Engineer: The target is a DUF2218 domain-containing protein: MTETLTYQTGTFTTDHASKYLQQLCKHFAHKIEVEYDPSSARMALPTGPATLAADGDRLTARISGADDAALDRARHIIDDHLKRFAHRENFEAMDWQAA

The starting design is a 94-residue minibinder: SEELERRFAGLSKEEAIRLFKRIMEELLRAMEELARRLRDPERARKLRELRGSDARAAVEEAAVMGKQEDPAKVREAAIDMSEEALSVYRYYAQ

Backbone model:
């Protein structure tokens, strides 16, 4: 049986979408494979590939994982980092939806 | 910040990791002291939550820095995480 990745998409409305995208990418660039510019990114998270997009006032993260446990870890990786970066906005979690 | 960049300038990998650990230890202590003084219990709880997150992240980051070959990348990572923690502290101190 071929293993299939499942996906979720998170959104965060903020005037600082590009700033947070770049902060996430800079934080991970010395740890994992990361490619990014101010509006888009790809990151090789240990749970599965992830992409980010900053479009106006929206930061979007698309995560992947082999099962829900992997997706849960990926959600926490993104949310925990954004809690620190976006503490001024009292960030708690992205709005995660099944992709 | 210019001050953090100056403090880390030219440090070897090992020196940068030591300074980073000292800065984080001082900031984490300051955050707990601040949390004790905050009048709003929800703000104090949130600050302690962020402090815990920073503490775990600092341990992980020090280990990753130890495996990094490029001292300049170690210094940059240390500066960035130190600035992130300081930003949290300053927000709650105002």
């Amino acid at each position: 049986m071929t293993e299939t990745l499942t996906y979720q998409t998170g959104t965060f409305t903020t005037d600082h979408a590009s700033k947070y995208l770049q902060q996430l990418c800079k934080h991970f660039a010395h740890k994992i494979e990361v490619e990014y510019d101010p509006s888009s990114a790809r990151m090789a998270l240990p749970t599965g590939p992830a992409t980010l997009a900053a479009d106006g006032d929206r930061l979007t993260a698309r995560i992947s994982g082999a099962d829900d446990a992997a997706l849960d870890r990926a959600r926490h990786i993104i949310d925990d980092h954004l809690k620190r970066f976006a503490h001024r906005e009292n960030f708690e979690a992205m709005d995660w939806q099944a992709a | 910040s210019e001050e953090l960049e100056r403090r880390f300038a030219g440090l070897s990998k090992e020196e940068a990791i030591r300074l980073f650990k000292r800065i984080m230890e001082e900031l984490l202590r300051a955050m707990e002291e601040l949390a004790r003084r905050l009048r709003d219990p929800e703000r104090a709880r949130k600050l302690r939550e962020l402090r815990g997150s920073d503490a775990r992240a600092a341990v992980e980051e020090a280990a990753v820095m130890g495996k990094q070959e490029d001292p300049a990348k170690v210094r940059e990572a240390a500066i960035d995480m130190s600035e992130e923690a300081l930003s949290v502290y300053r927000y709650y101190a105002q």

Where do they meet?

Analyst: Binder helices 3 and 4 face a mostly helical target surface, including Lys26, His27, His30, Lys31 and the stretch from Asp80 to Arg88, beside a loop carrying Asn90, Phe91 and Glu92. Every structure and outcome here is computed, and none is measured.

Engineer: With the start as the running best, what about Val64→Trp plus Tyr91→Ser?

Analyst: Val64 in helix 3 rests against target Lys31, and Tyr91 in helix 4 against target His87 and Arg88. The pair is predicted to be deleterious. No reliable pose emerges, so crowding by tryptophan and loss of the tyrosine ring are both possible causes.

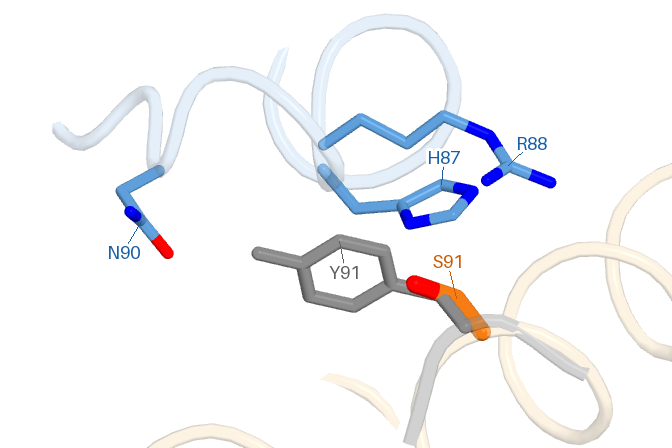
Tyr91→Ser near target His87, Arg88 and Asn90, with the old side chain gray, the new one orange and target residues blue. Each close-up shows one of several predicted models, with close polar atoms joined by dashes; the text counts only contacts that most of the models share.

Engineer: And Val88→Thr?

Analyst: Val88 in helix 4 lies against target His87. Threonine is predicted to be deleterious, leaving the binder's placement uncertain. It resembles valine in shape, so its polar hydroxyl probably suits this spot less than a methyl does.

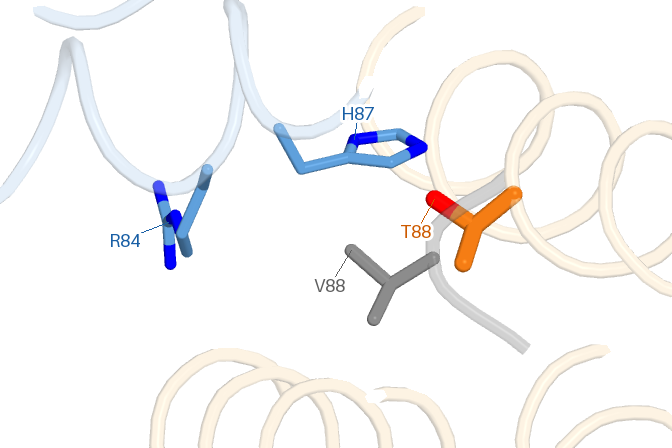
Val88→Thr beside target Arg84 and His87.

Engineer: What does Gln68→Leu do?

Analyst: This binder loop residue only grazes target His30. The mutation is predicted to be deleterious. The complex cannot be modelled with confidence, and such a marginal contact does not explain why.

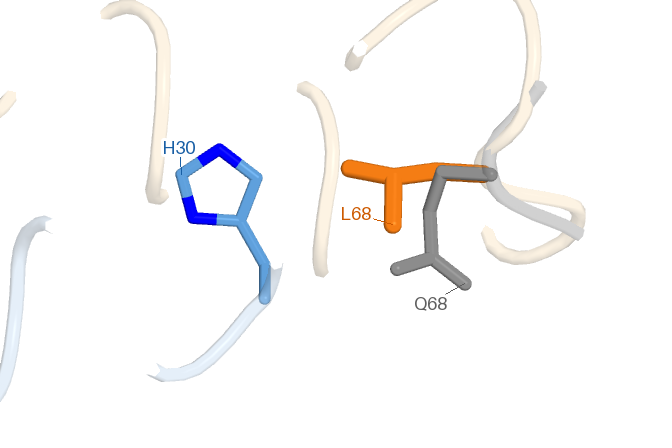
Gln68→Leu, overlaid on the earlier design's pose, near target His30.

Engineer: How about Met81→Tyr?

Analyst: Met81 in helix 4 just brushes target His27. The prediction is deleterious, with no dependable pose. A rigid ring may not fit where flexible methionine does.

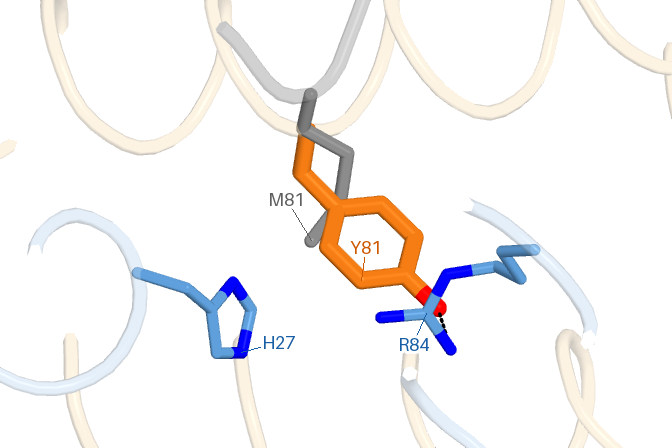
Met81→Tyr with target His27 and Arg84.

Engineer: And Glu84→Phe?

Analyst: Glu84, also in helix 4, sits against target Phe85. Phenylalanine is predicted to be deleterious, and its contacts are unresolved. Losing an acid beside target Arg84 may cost more than an aromatic ring offers.

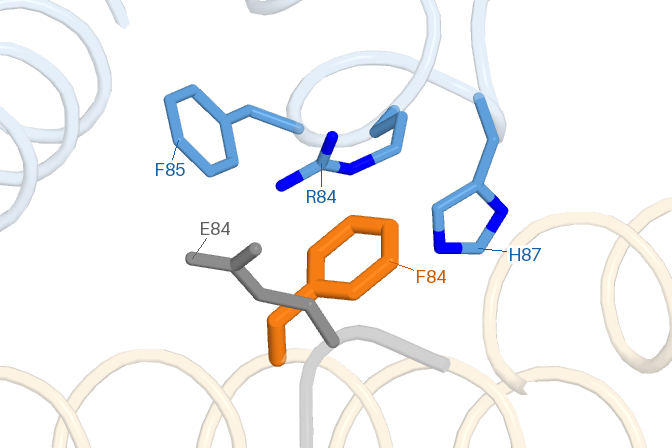
Glu84→Phe with target Arg84, Phe85 and His87.

Engineer: What happens with Ala57→Asp?

Analyst: Ala57 in helix 3 scarcely reaches target Arg84. The mutation is predicted to be beneficial, and this mutant becomes the running best. Aspartate hydrogen-bonds to target His27 and forms salt bridges with target Lys31 and Arg84, so it likely supplies a negative charge between basic side chains. Binder Glu84 gains a hydrogen bond to target His27, and binder Ser53 a backbone one with target Arg84, while binder Ser87 loses its bond to target His87.

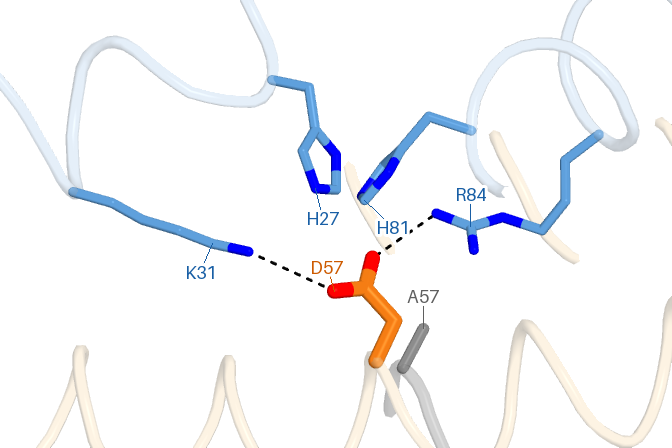
Ala57→Asp among target His27, Lys31, His81 and Arg84.

Engineer: On that background, what about Leu38→Ile?

Analyst: Leu38 occupies a binder loop without lasting target contact. The swap is predicted to be neutral and is not kept. Isoleucine also stays off the interface, which probably explains it.

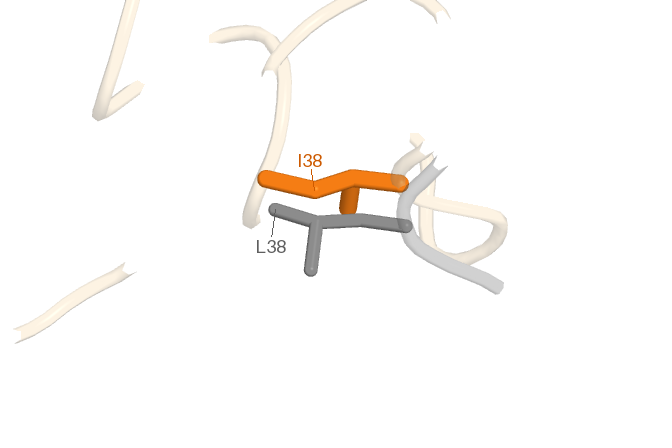
Leu38→Ile, with no target residue near enough to draw.

Engineer: And Val88→Ile?

Analyst: Val88 still leans on target His87. Isoleucine is predicted to be beneficial and joins Asp57 in the running best. It reaches both target Arg84 and His87, although the hydrogen bonds recently gained by binder Ser53 and Glu84 disappear. Taken with threonine, this suggests the position prefers a nonpolar side chain and has room for another carbon.

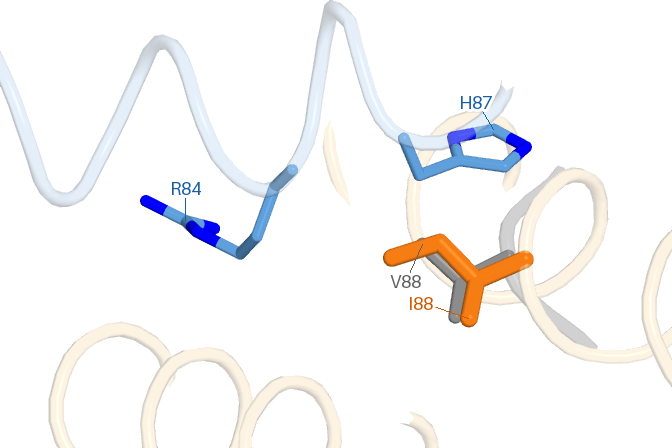
Val88→Ile beside target Arg84 and His87.

Engineer: How does Lys46→His fare?

Analyst: Lys46 in helix 3 forms a salt bridge with target Glu92 and a hydrogen bond to the backbone of target Phe91. Replacing it is predicted to be deleterious. Histidine bonds to target Asn90 instead, while binder Ser53 and Arg56 engage target Asp80, and binder Leu50 meets target His87. These gains apparently cannot replace a long, positive side chain reaching the loop.

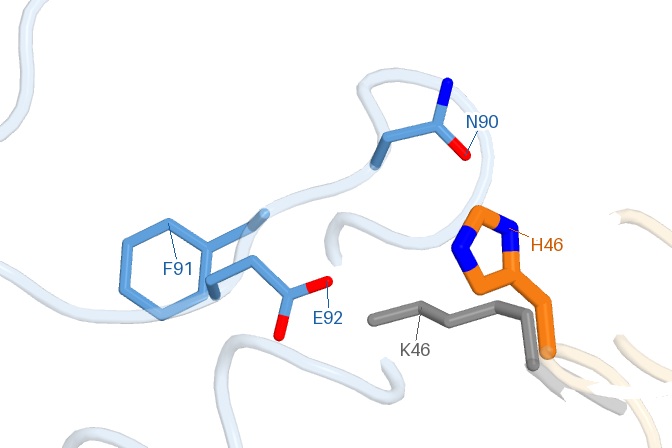
Lys46→His with target Asn90, Phe91 and Glu92.

Engineer: What about Ala77→Ser together with Asp80→Ala?

Analyst: In binder helix 4, Ala77 touches target His30 and Asp80 makes a salt bridge with target Lys26. Together the mutations are predicted to be deleterious. Serine adds a hydrogen bond to His30, but alanine loses hold of the target. The missing salt bridge is a plausible cause, though neither mutation is seen alone.

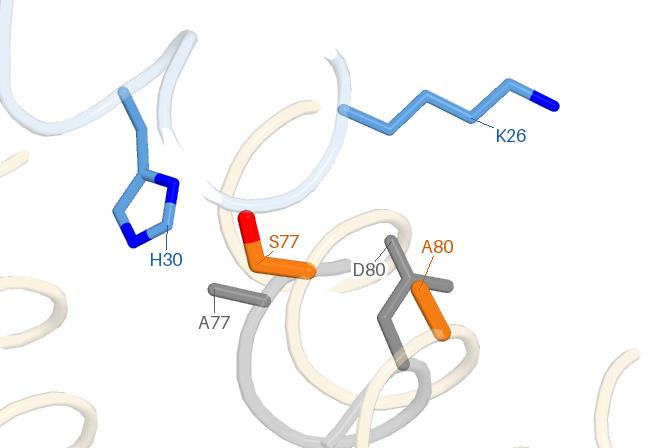
Ala77→Ser and Asp80→Ala near target Lys26 and His30.

Engineer: And Leu50→Lys with Glu60→Asp?

Analyst: In helix 3, Leu50 nestles against target Lys83 and Arg84, while Glu60 skims target Lys31. This combination is predicted to be strongly deleterious, and no trustworthy pose remains. Lysine may be repelled by those positive neighbours, but the shorter acid could contribute too.

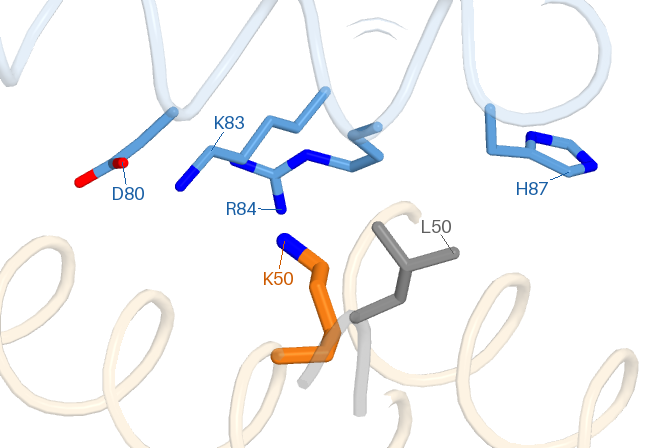
Leu50→Lys among target Asp80, Lys83, Arg84 and His87.

Engineer: What of Lys46→Leu?

Analyst: Lys46 holds target Glu92 and the Phe91 backbone. Leucine is predicted to be deleterious. It makes only glancing contact with target Asn90 and Glu92. As with histidine, the likely problem is lost charge and reach.

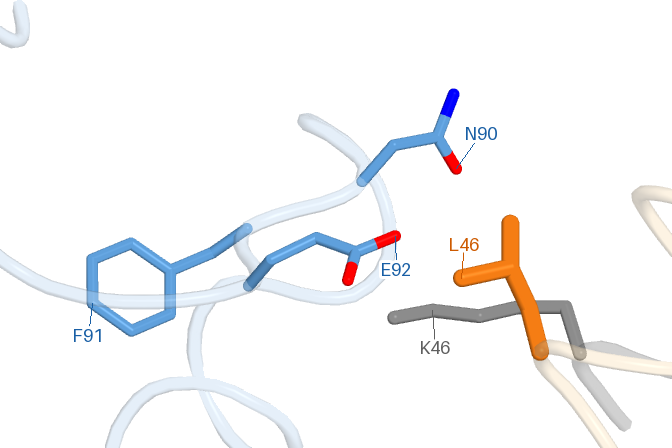
Lys46→Leu with target Asn90, Phe91 and Glu92.

Engineer: And Asp54→Tyr?

Analyst: Asp54 in helix 3 lies against target Arg84 and forms a salt bridge with it. The prediction is neutral, so aspartate stays. Tyrosine keeps the packing without the charge pairing. That bridge may be dispensable because binder Asp57 also pairs with Arg84.

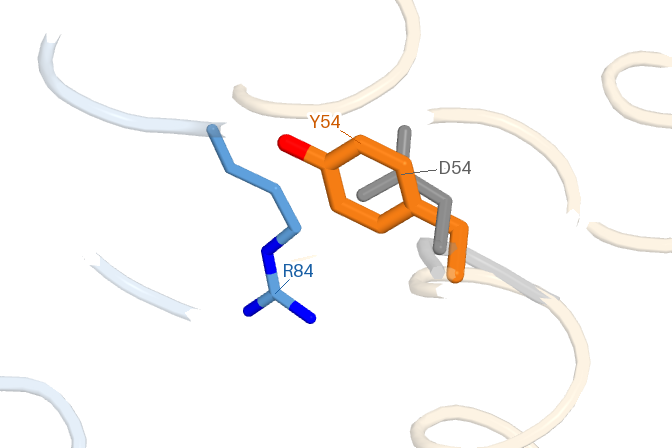
Asp54→Tyr beside target Arg84.

Engineer: What does Glu49→Asn do?

Analyst: Glu49 in helix 3 pairs with target Lys83 but also sits near the like charge of target Glu92. The mutation is predicted to be strongly deleterious. Asparagine makes no persistent contact, and binder Lys46 loses its bond to the target Phe91 backbone. The salt bridge seems to outweigh any repulsion, and may help position Lys46.

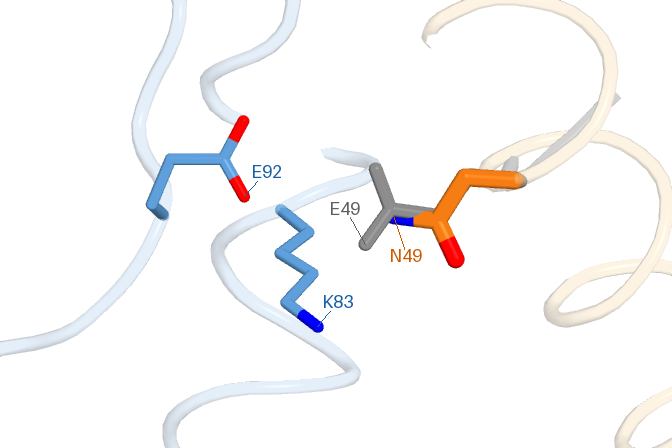
Glu49→Asn with target Lys83 and Glu92.

Engineer: How about Lys46→Arg plus Glu61→Met?

Analyst: Lys46 has its usual contacts with the target loop. Glu61 in helix 3 hydrogen-bonds to target His27 and His30 and forms a salt bridge with target Lys31. The pair is predicted to be strongly beneficial, and both enter the running best. Arginine preserves the links to target Phe91 and Glu92, while methionine lies against His30 and Lys31. Binder Glu60 now bridges to Lys31, and binder Asp80 hydrogen-bonds to His30. Methionine may supply nonpolar packing while other residues take over the polar contacts, and arginine may hold the loop better, but their contributions cannot be separated.

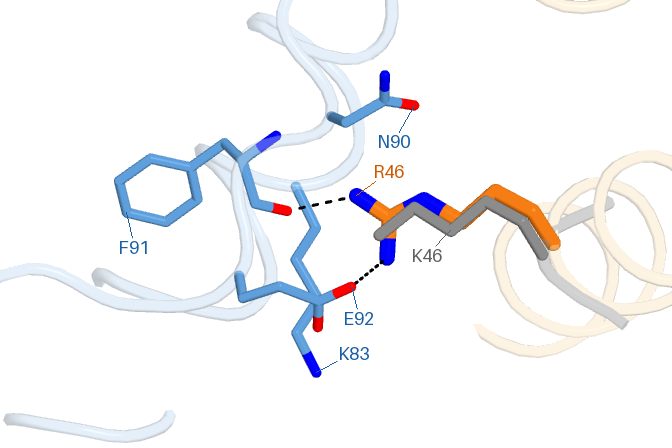
Lys46→Arg with target Lys83, Asn90, Phe91 and Glu92.

Engineer: And Ala77→Tyr?

Analyst: Ala77 sits against target His30. Tyrosine is predicted to be strongly deleterious. It still touches His30, but binder Glu60, Met61 and Val64 all lose their packing against target Lys31. The bulky ring probably wedges that part of the interface open.

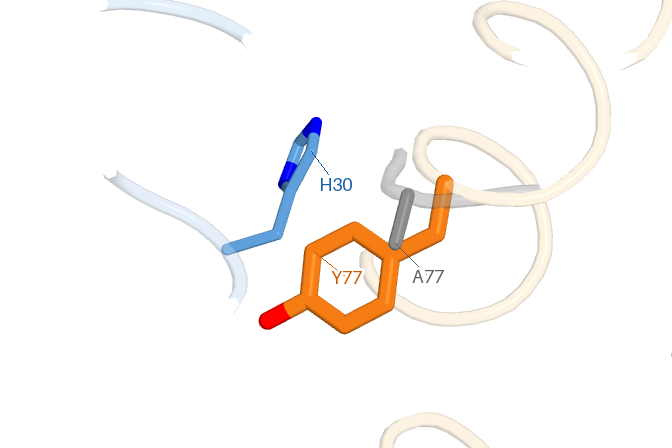
Ala77→Tyr beside target His30.

Engineer: Which design comes out best overall?

Analyst: The one carrying Lys46→Arg, Ala57→Asp, Glu61→Met and Val88→Ile, which is predicted to be far better than the start: SEELERRFAGLSKEEAIRLFKRIMEELLRAMEELARRLRDPERARRLRELRGSDARDAVEMAAVMGKQEDPAKVREAAIDMSEEALSIYRYYAQ

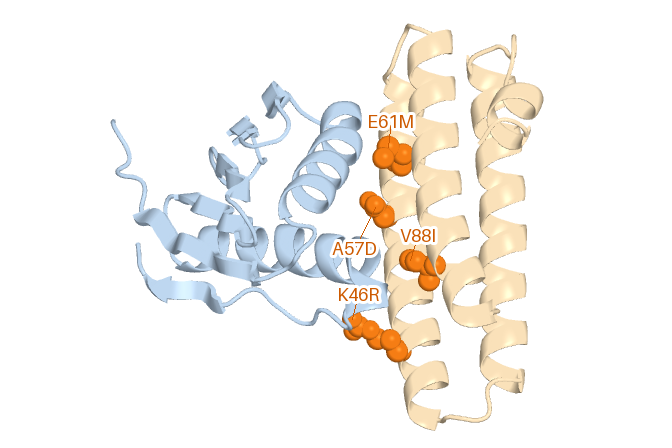
The final complex, with the target pale blue, the binder pale orange and side chains that differ from the start as orange spheres.

Engineer: So what does this target want from a binder?

Analyst: The predictions favor acids facing its basic side chains: binder Glu49 at target Lys83, Asp57 between target Lys31 and Arg84, Glu84 by target His27 and Arg84, and probably Asp80 at target Lys26. The acid at binder position 54 appears replaceable. Position 46 calls for a long, positive side chain to meet target Glu92 and the Phe91 backbone.

They also favor moderately sized nonpolar residues among those charges: binder Ile88 against target Arg84 and His87, probably Leu50 against target Lys83 and Arg84, and Met61 against target His30 and Lys31, although Met61 is supported only together with Arg46.

They disfavor bulky rings at binder positions 77, 81 and 84, threonine at 88, leucine at 68, and removing the charge at 46 or 49. Evidence from paired mutations argues, less firmly, for keeping Val64 and Tyr91 and for avoiding a positive charge at position 50.